# Mutating a minibinder against a Ferrimonas DUF2835 domain-containing protein

Target sequence: MQRYQFDLRIPAQAMLRYYQGRAQLVVIRDRQGKVLHLHPRYLRPHLRPEGVVGSFELRLSQQGEFVELVRI

Starting binder: MKKKIYRLRNPAIIDGKPGWVDFKIETDKTVIYFAKLKDDDGKRRYLRYDFKKNKDGKKNNLAESKEFDSLEEFLEDFKEEVKQ

Here is the predicted structure of the unmutated complex.
């Protein structure tokens, strides 16, 4: 299992634009500088009125498939 | 080689900041995005993200990234990638 830790502070307005189906790309850098794509569906369980804010760990299979995104 | 070339104006989120994707180049093995954003000072940044595709044809979650010093270098890199 591959694990990537990062911090997010995505405003709610930016998330609304993304869920309206037009955004093609969400990228972040993890704490080690790795560049990651986050599919909008991974973020939905963590969405609050202020947006997606906090520290997270992305867990991928050895093949790079999504396993889970957890708040840490 | 079979390349699908997209000229876009789609919103993006890049390191927590709003940006947009101008171009996308997709083959059976890769997806390449050419993206722009404005930083907090209003300066434009020009970026490229290369994603390999998994065996199921979906984009891998990890990318290689590159930043260009100018719009001209950004556009030239796109043109060269189209030719390959």

All structures and effects described here were computed, not measured, and may not reflect real binding.

## P18→Y

The complex bearing P18→Y was predicted to be about as tight as that of the starting design, which remained the incumbent. In binder strand 3, proline had only grazed target R17. Tyrosine packed against it, but the added contact brought no evident benefit.

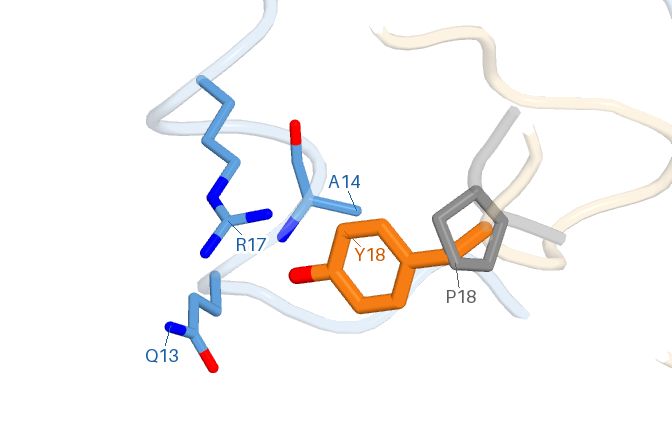
P18→Y with the old side chain in gray, the new one in orange, and target Q13, A14 and R17 in blue. The close-ups each come from a single predicted structure, whose polar contacts are dashed; the text counts only contacts that most of the models share.

## I14→V and K55→R

Against the incumbent, I14→V with K55→R won on predicted binding, and both were kept. In strand 2, the smaller valine retained little of isoleucine's contact with target V27, while loop position 55 had no steady contact before or after.

Binder G16 gained a backbone hydrogen bond with target V27, and binder P18 settled against target P11 and A14, although binder I13 and D15 lost some contacts. This resettling may explain the gain, but neither mutation was tested alone.

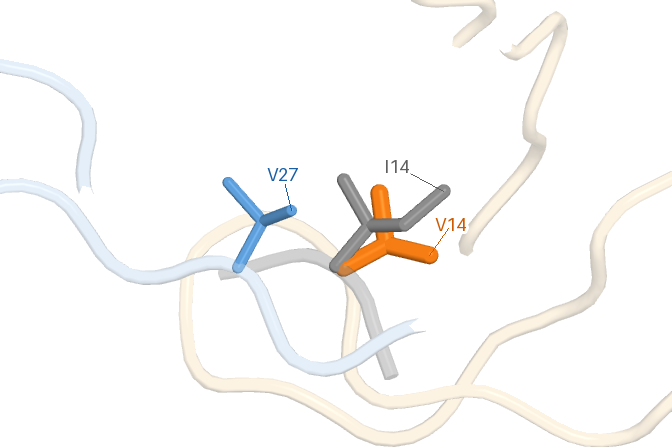
I14→V beside target V27.

## Y49→Q

Y49→Q was evaluated for its effect on binding, and the prediction was strongly unfavorable. The tyrosine in strand 5 had covered target V27 and V35, and the mutant could not be placed reliably on the target. Polar glutamine was probably a poor partner for two valines.

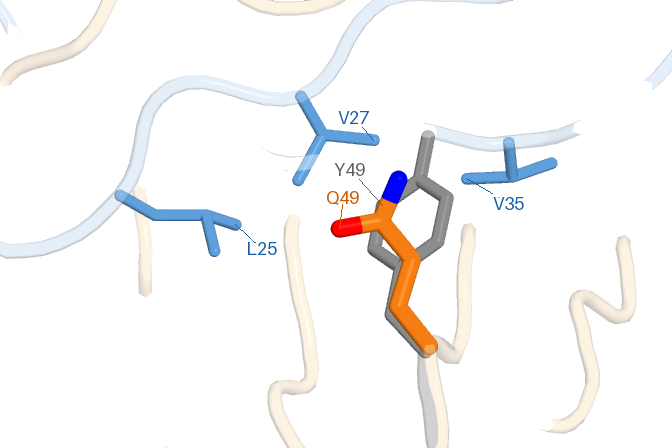
Y49→Q overlaid on the incumbent's pose, with target L25, V27 and V35.

## V21→E

With V21→E, the binder was predicted to fall far short of the incumbent. The valine in strand 3 had rested on target L25, and no dependable binding mode emerged for the mutant. Burying a charge against leucine was the likely cost.

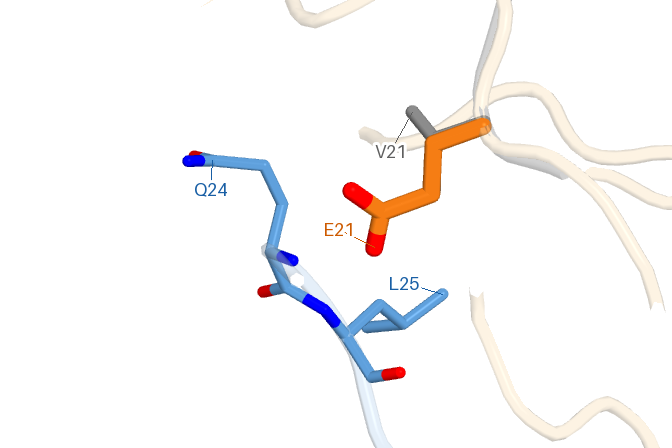
V21→E overlaid on the incumbent's pose, with target Q24 and L25.

## D15→P

In predicted binding, the D15→P mutant was severely impaired. The loop aspartate had made a backbone hydrogen bond with target V27 and a salt bridge with target R29. Proline has neither a backbone NH nor a charge, which may be why the mutant's placement was uncertain.

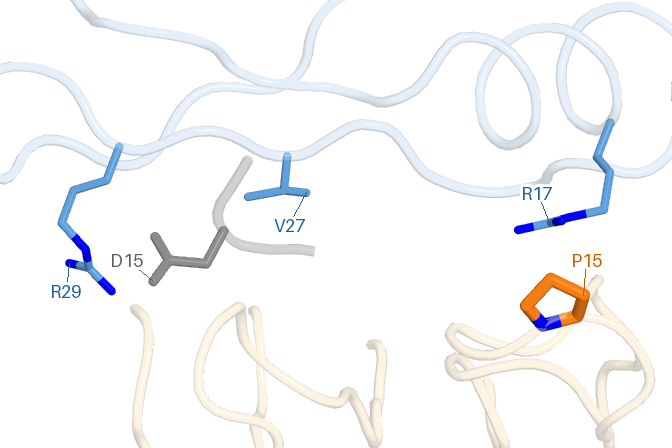
D15→P overlaid on the incumbent's pose, with target R17, V27 and R29.

## G16→V and S65→E

The complex bearing G16→V and S65→E was expected to be far looser than the incumbent's, and its geometry was unresolved. The loop glycine had bonded to the backbone of target V27, while the serine in strand 6 had brushed target R29 and V35. Valine may have strained the loop, though glutamate could share the blame.

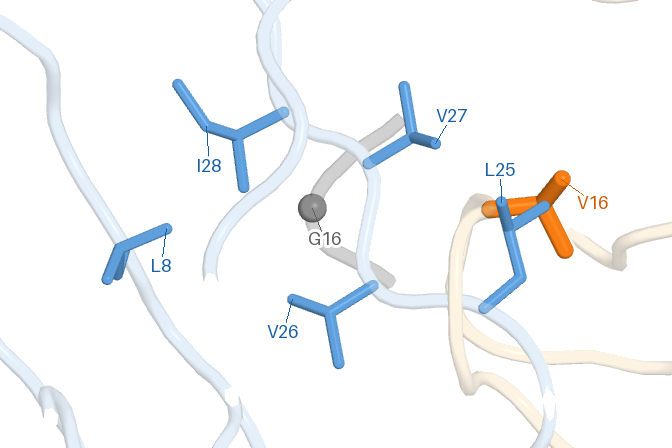
G16→V overlaid on the incumbent's pose, with target L8 and L25 through I28.

## Y49→M

Against the incumbent, Y49→M lost on predicted binding. Methionine still covered target V27 and V35, but binder A12 lost its packing on target L25, as did binder P18 on target P11 and A14. A flexible hydrophobic chain apparently replaced the ring only in part.

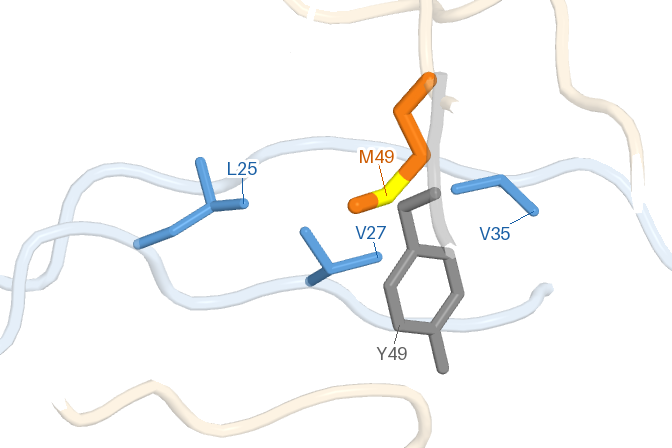
Y49→M beside target L25, V27 and V35.

## A12→I and D15→G

For A12→I with D15→G, the computed verdict on binding was strongly unfavorable, with no convincing complex. The alanine in strand 2 had sat against target L25, where isoleucine may have been too bulky. Glycine also removed the charge that had paired with target R29, so either mutation could have been responsible.

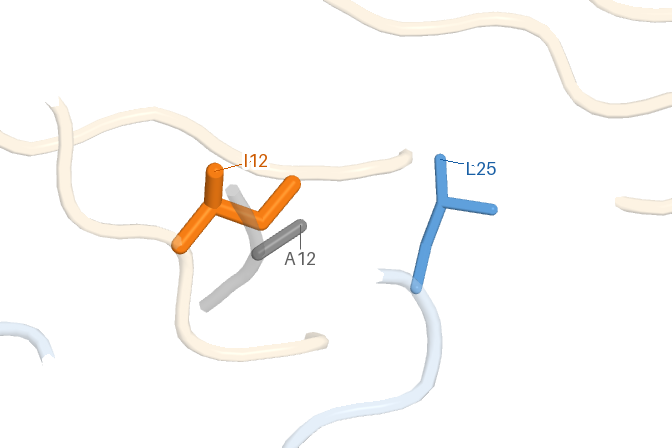
A12→I overlaid on the incumbent's pose, with target L25.

## I13→P and A63→T

The binder carrying I13→P and A63→T was predicted to underperform the incumbent badly and found no reliable placement. Binder I13 had packed against target I10 and V26 and made backbone hydrogen bonds with target L25 and V27. Binder A63, in strand 6, had paired with the backbone of target V35. Proline plausibly broke the strand pairing, although threonine's share was unknown.

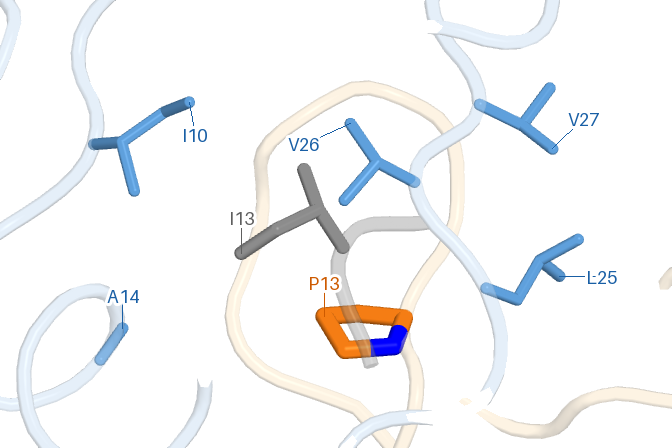
I13→P overlaid on the incumbent's pose, with target I10, A14 and L25 through V27.

## N61→H

Predicted binding improved with N61→H, and this mutant became the incumbent. The loop histidine preserved asparagine's hydrogen bonds to the backbones of target H37 and G64, along with its packing on target L60. It added packing on target H37 and a hydrogen bond to target Y42. A ring able to both pack and hydrogen-bond seemed to suit this partly aromatic site.

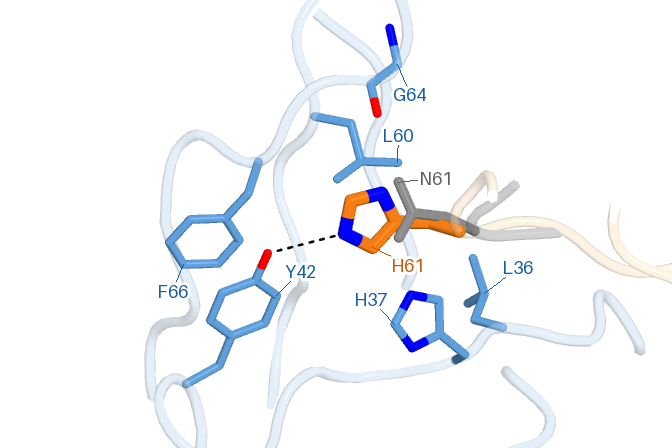
N61→H among target H37, Y42, L60, G64 and F66.

## I13→H

The complex bearing I13→H was modelled as far looser than the incumbent's. Histidine kept the strand pairing and the contacts with target I10 and V26, but binder G16 lost its backbone bond and binder P18 its packing. A polar ring probably fitted poorly between these hydrophobic target residues.

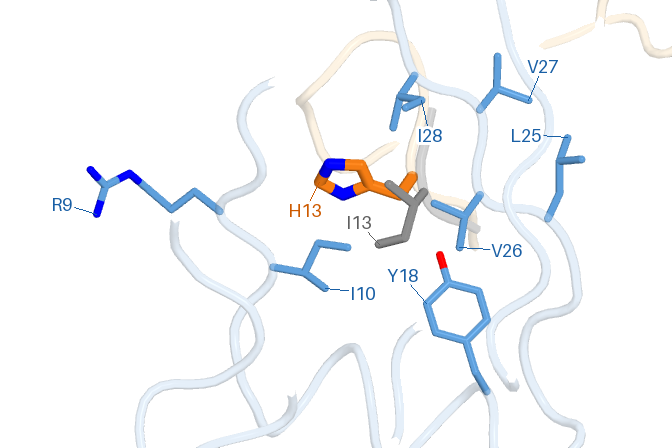
I13→H among target I10, Y18, L25, V26 and V27.

## K24→W and L62→V

Against the incumbent, K24→W with L62→V lost heavily on predicted binding. The lysine in strand 3 had skimmed target Q24, and tryptophan found no lasting partner. In strand 6, leucine had packed against target Y4 and L36, which the shorter valine scarcely reached. That lost packing was a plausible cause, though it was not isolated.

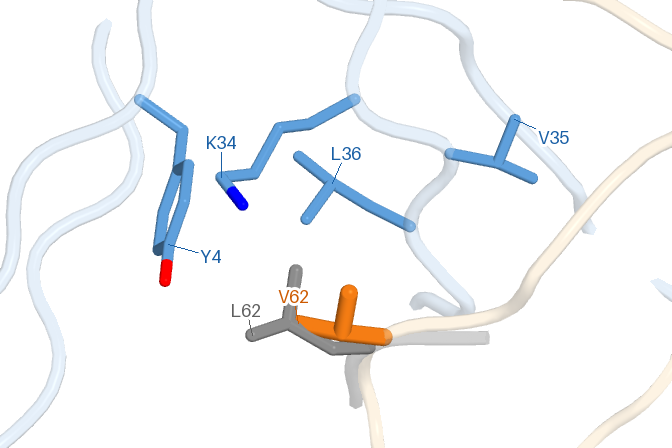
L62→V beside target Y4, K34, V35 and L36.

## D15→Y

D15→Y was evaluated for binding, and the prediction was unfavorable. Tyrosine kept the backbone bond and lay along target V27, I28 and R29, but traded the salt bridge for a hydrogen bond. Binder G16 and P18 also lost their contacts, and the added packing apparently failed to compensate.

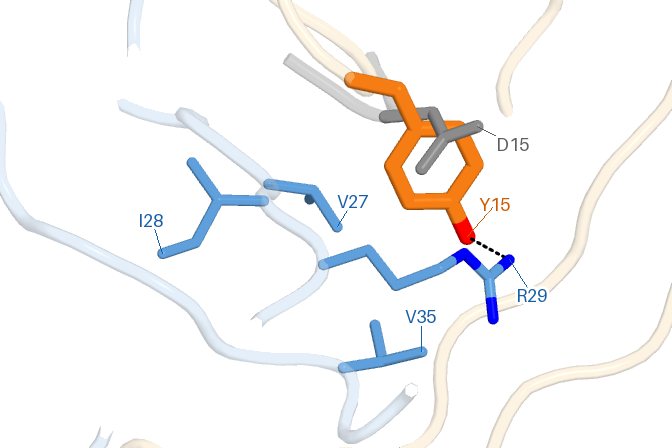
D15→Y beside target V27, I28, R29 and V35.

## A12→L and N60→F

With A12→L and N60→F, the binder was expected to perform far below the incumbent, and its position on the target was uncertain. The loop asparagine had only lightly touched target H37. Crowding at binder position 12, next to target L25, was again a possible cause, but phenylalanine could not be ruled out.

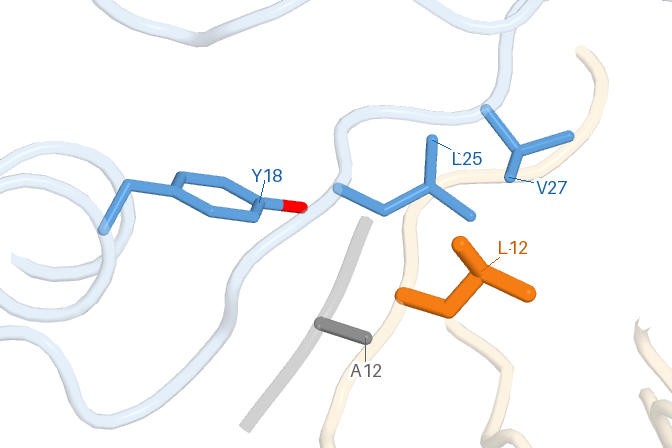
A12→L beside target Y18, L25 and V27.

## Y49→A

Computed binding was severely impaired in the Y49→A mutant. In this incumbent, tyrosine had spanned target L25, V27 and V35, whereas alanine hardly reached V35. Binder A12 and F51 also came away from target L25, suggesting that the ring supported the surrounding packing.

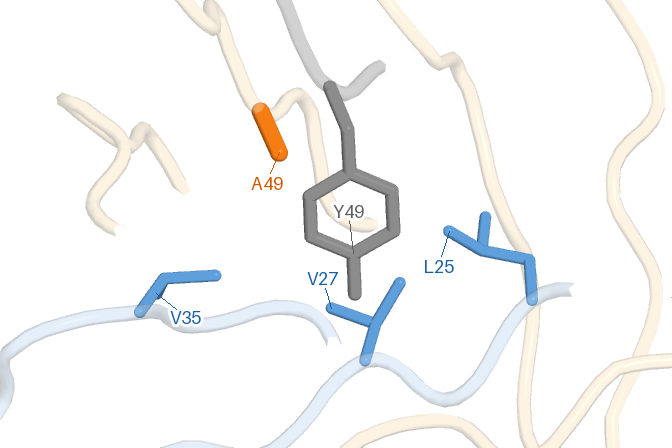
Y49→A beside target L25, V27 and V35.

## G19→L

The complex bearing G19→L was predicted to be far looser than the incumbent's, with no trustworthy arrangement. This glycine in strand 3 had made no steady target contact, so contacts did not explain the result. There may have been no room for leucine.

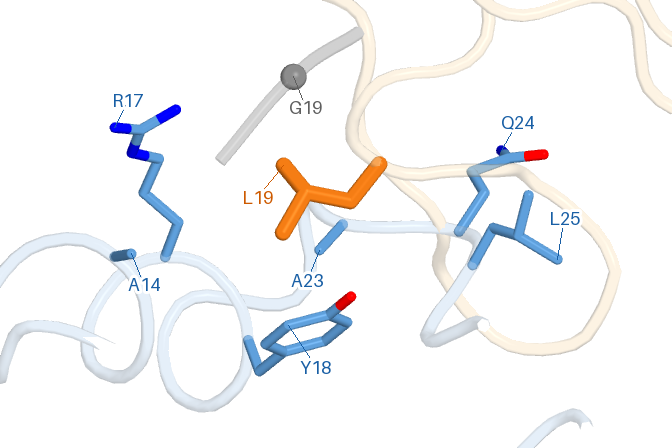
G19→L overlaid on the incumbent's pose, with target A14, R17, Y18 and L25.

## P11→D and I13→M

P11→D with I13→M lost to the incumbent on modelled binding. In strand 2, aspartate replaced proline's packing on target R17 with a salt bridge and added a backbone bond with target Q24. Methionine kept isoleucine's contacts and reached target Y18. However, binder G16 and P18 again lost their hold, which may have outweighed these gains.

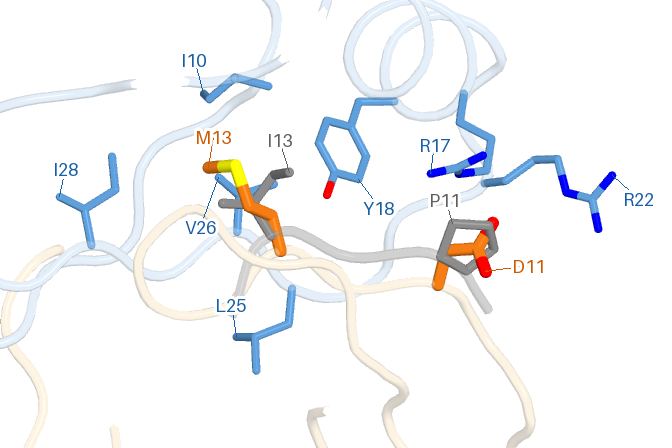
P11→D and I13→M among target I10, R17, Y18 and V26.

## N10→D

The binding prediction for N10→D was favorable, and the mutation was carried forward. The asparagine in strand 2 had hydrogen-bonded to the backbone of target R22. Aspartate packed against that arginine and formed a salt bridge with it, so complementary charge probably helped. Binder I13 also gained contact with target M15, while binder P18 lost its packing on target P11.

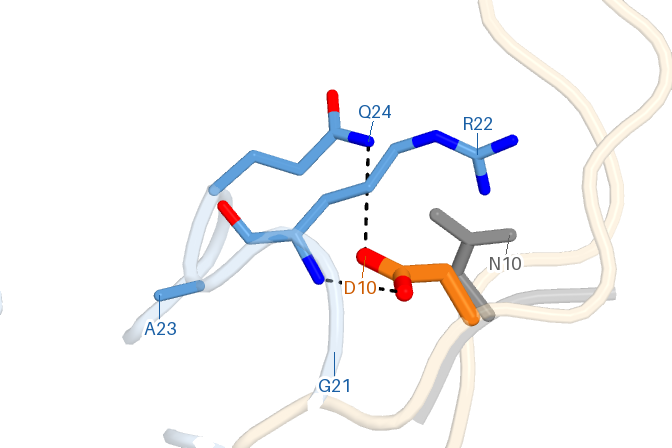
N10→D beside target G21, R22, A23 and Q24.

## Y33→F and F51→L

The binder carrying Y33→F and F51→L was predicted to outperform the incumbent and replaced it. Position 33, in strand 4, shed its hydroxyl and stayed on target L25. Position 51, in strand 5, kept its contact with target H37 but gave up L25. The contacts did not explain the gain, and neither mutation could be credited alone.

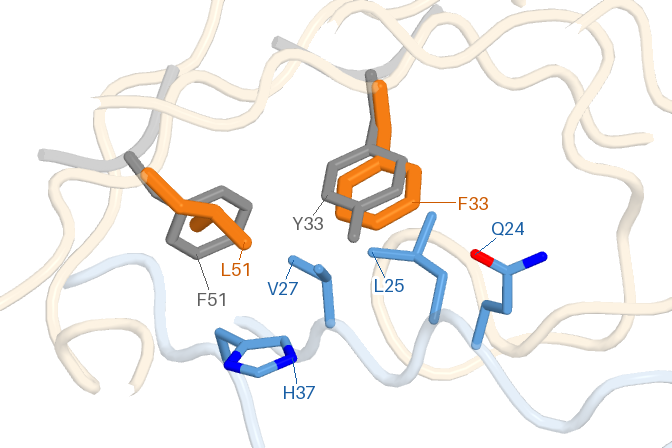
Y33→F and F51→L among target Q24, L25, V27 and H37.

## The design with N10→D, I14→V, Y33→F, F51→L, K55→R and N61→H

This last incumbent was the best overall. It had a confidently modelled interface and was predicted to bind far better than the starting design.

Final binder: MKKKIYRLRDPAIVDGKPGWVDFKIETDKTVIFFAKLKDDDGKRRYLRYDLKKNRDGKKNHLAESKEFDSLEEFLEDFKEEVKQ

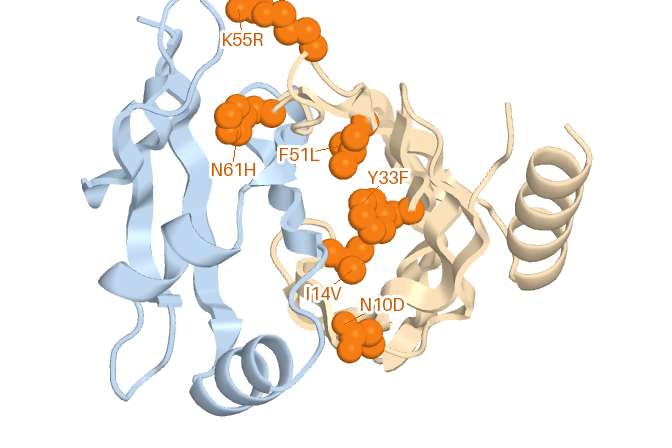
The final complex, with the target in pale blue, the binder in pale orange and the mutated side chains as orange spheres.

The predictions favored a binder that paired its backbone with two target strands: binder positions 13, 15 and 16 along target L25 to V27, and binder positions 61 and 63 along target H37 and V35. Around these bonds they favored hydrophobic side chains, namely binder I13 against target I10 and V26, a large ring at binder 49 over target V27 and V35, and binder V21 against target L25. Paired mutations suggested, less firmly, keeping binder A12 small and L62 long enough to reach target Y4 and L36.

Among polar residues, the predictions preferred histidine at binder 61, near target Y42, and aspartates at binder 10 and 15, near target R22 and R29. The salt bridge from binder D10 was less certain, since the final model showed packing and a hydrogen bond to the target backbone instead.

They disfavored proline in the paired backbone, polar residues at the hydrophobic contacts, and bulk in place of binder G19 and possibly G16. Added contacts also failed to improve predicted binding whenever binder G16 and P18 both lost theirs.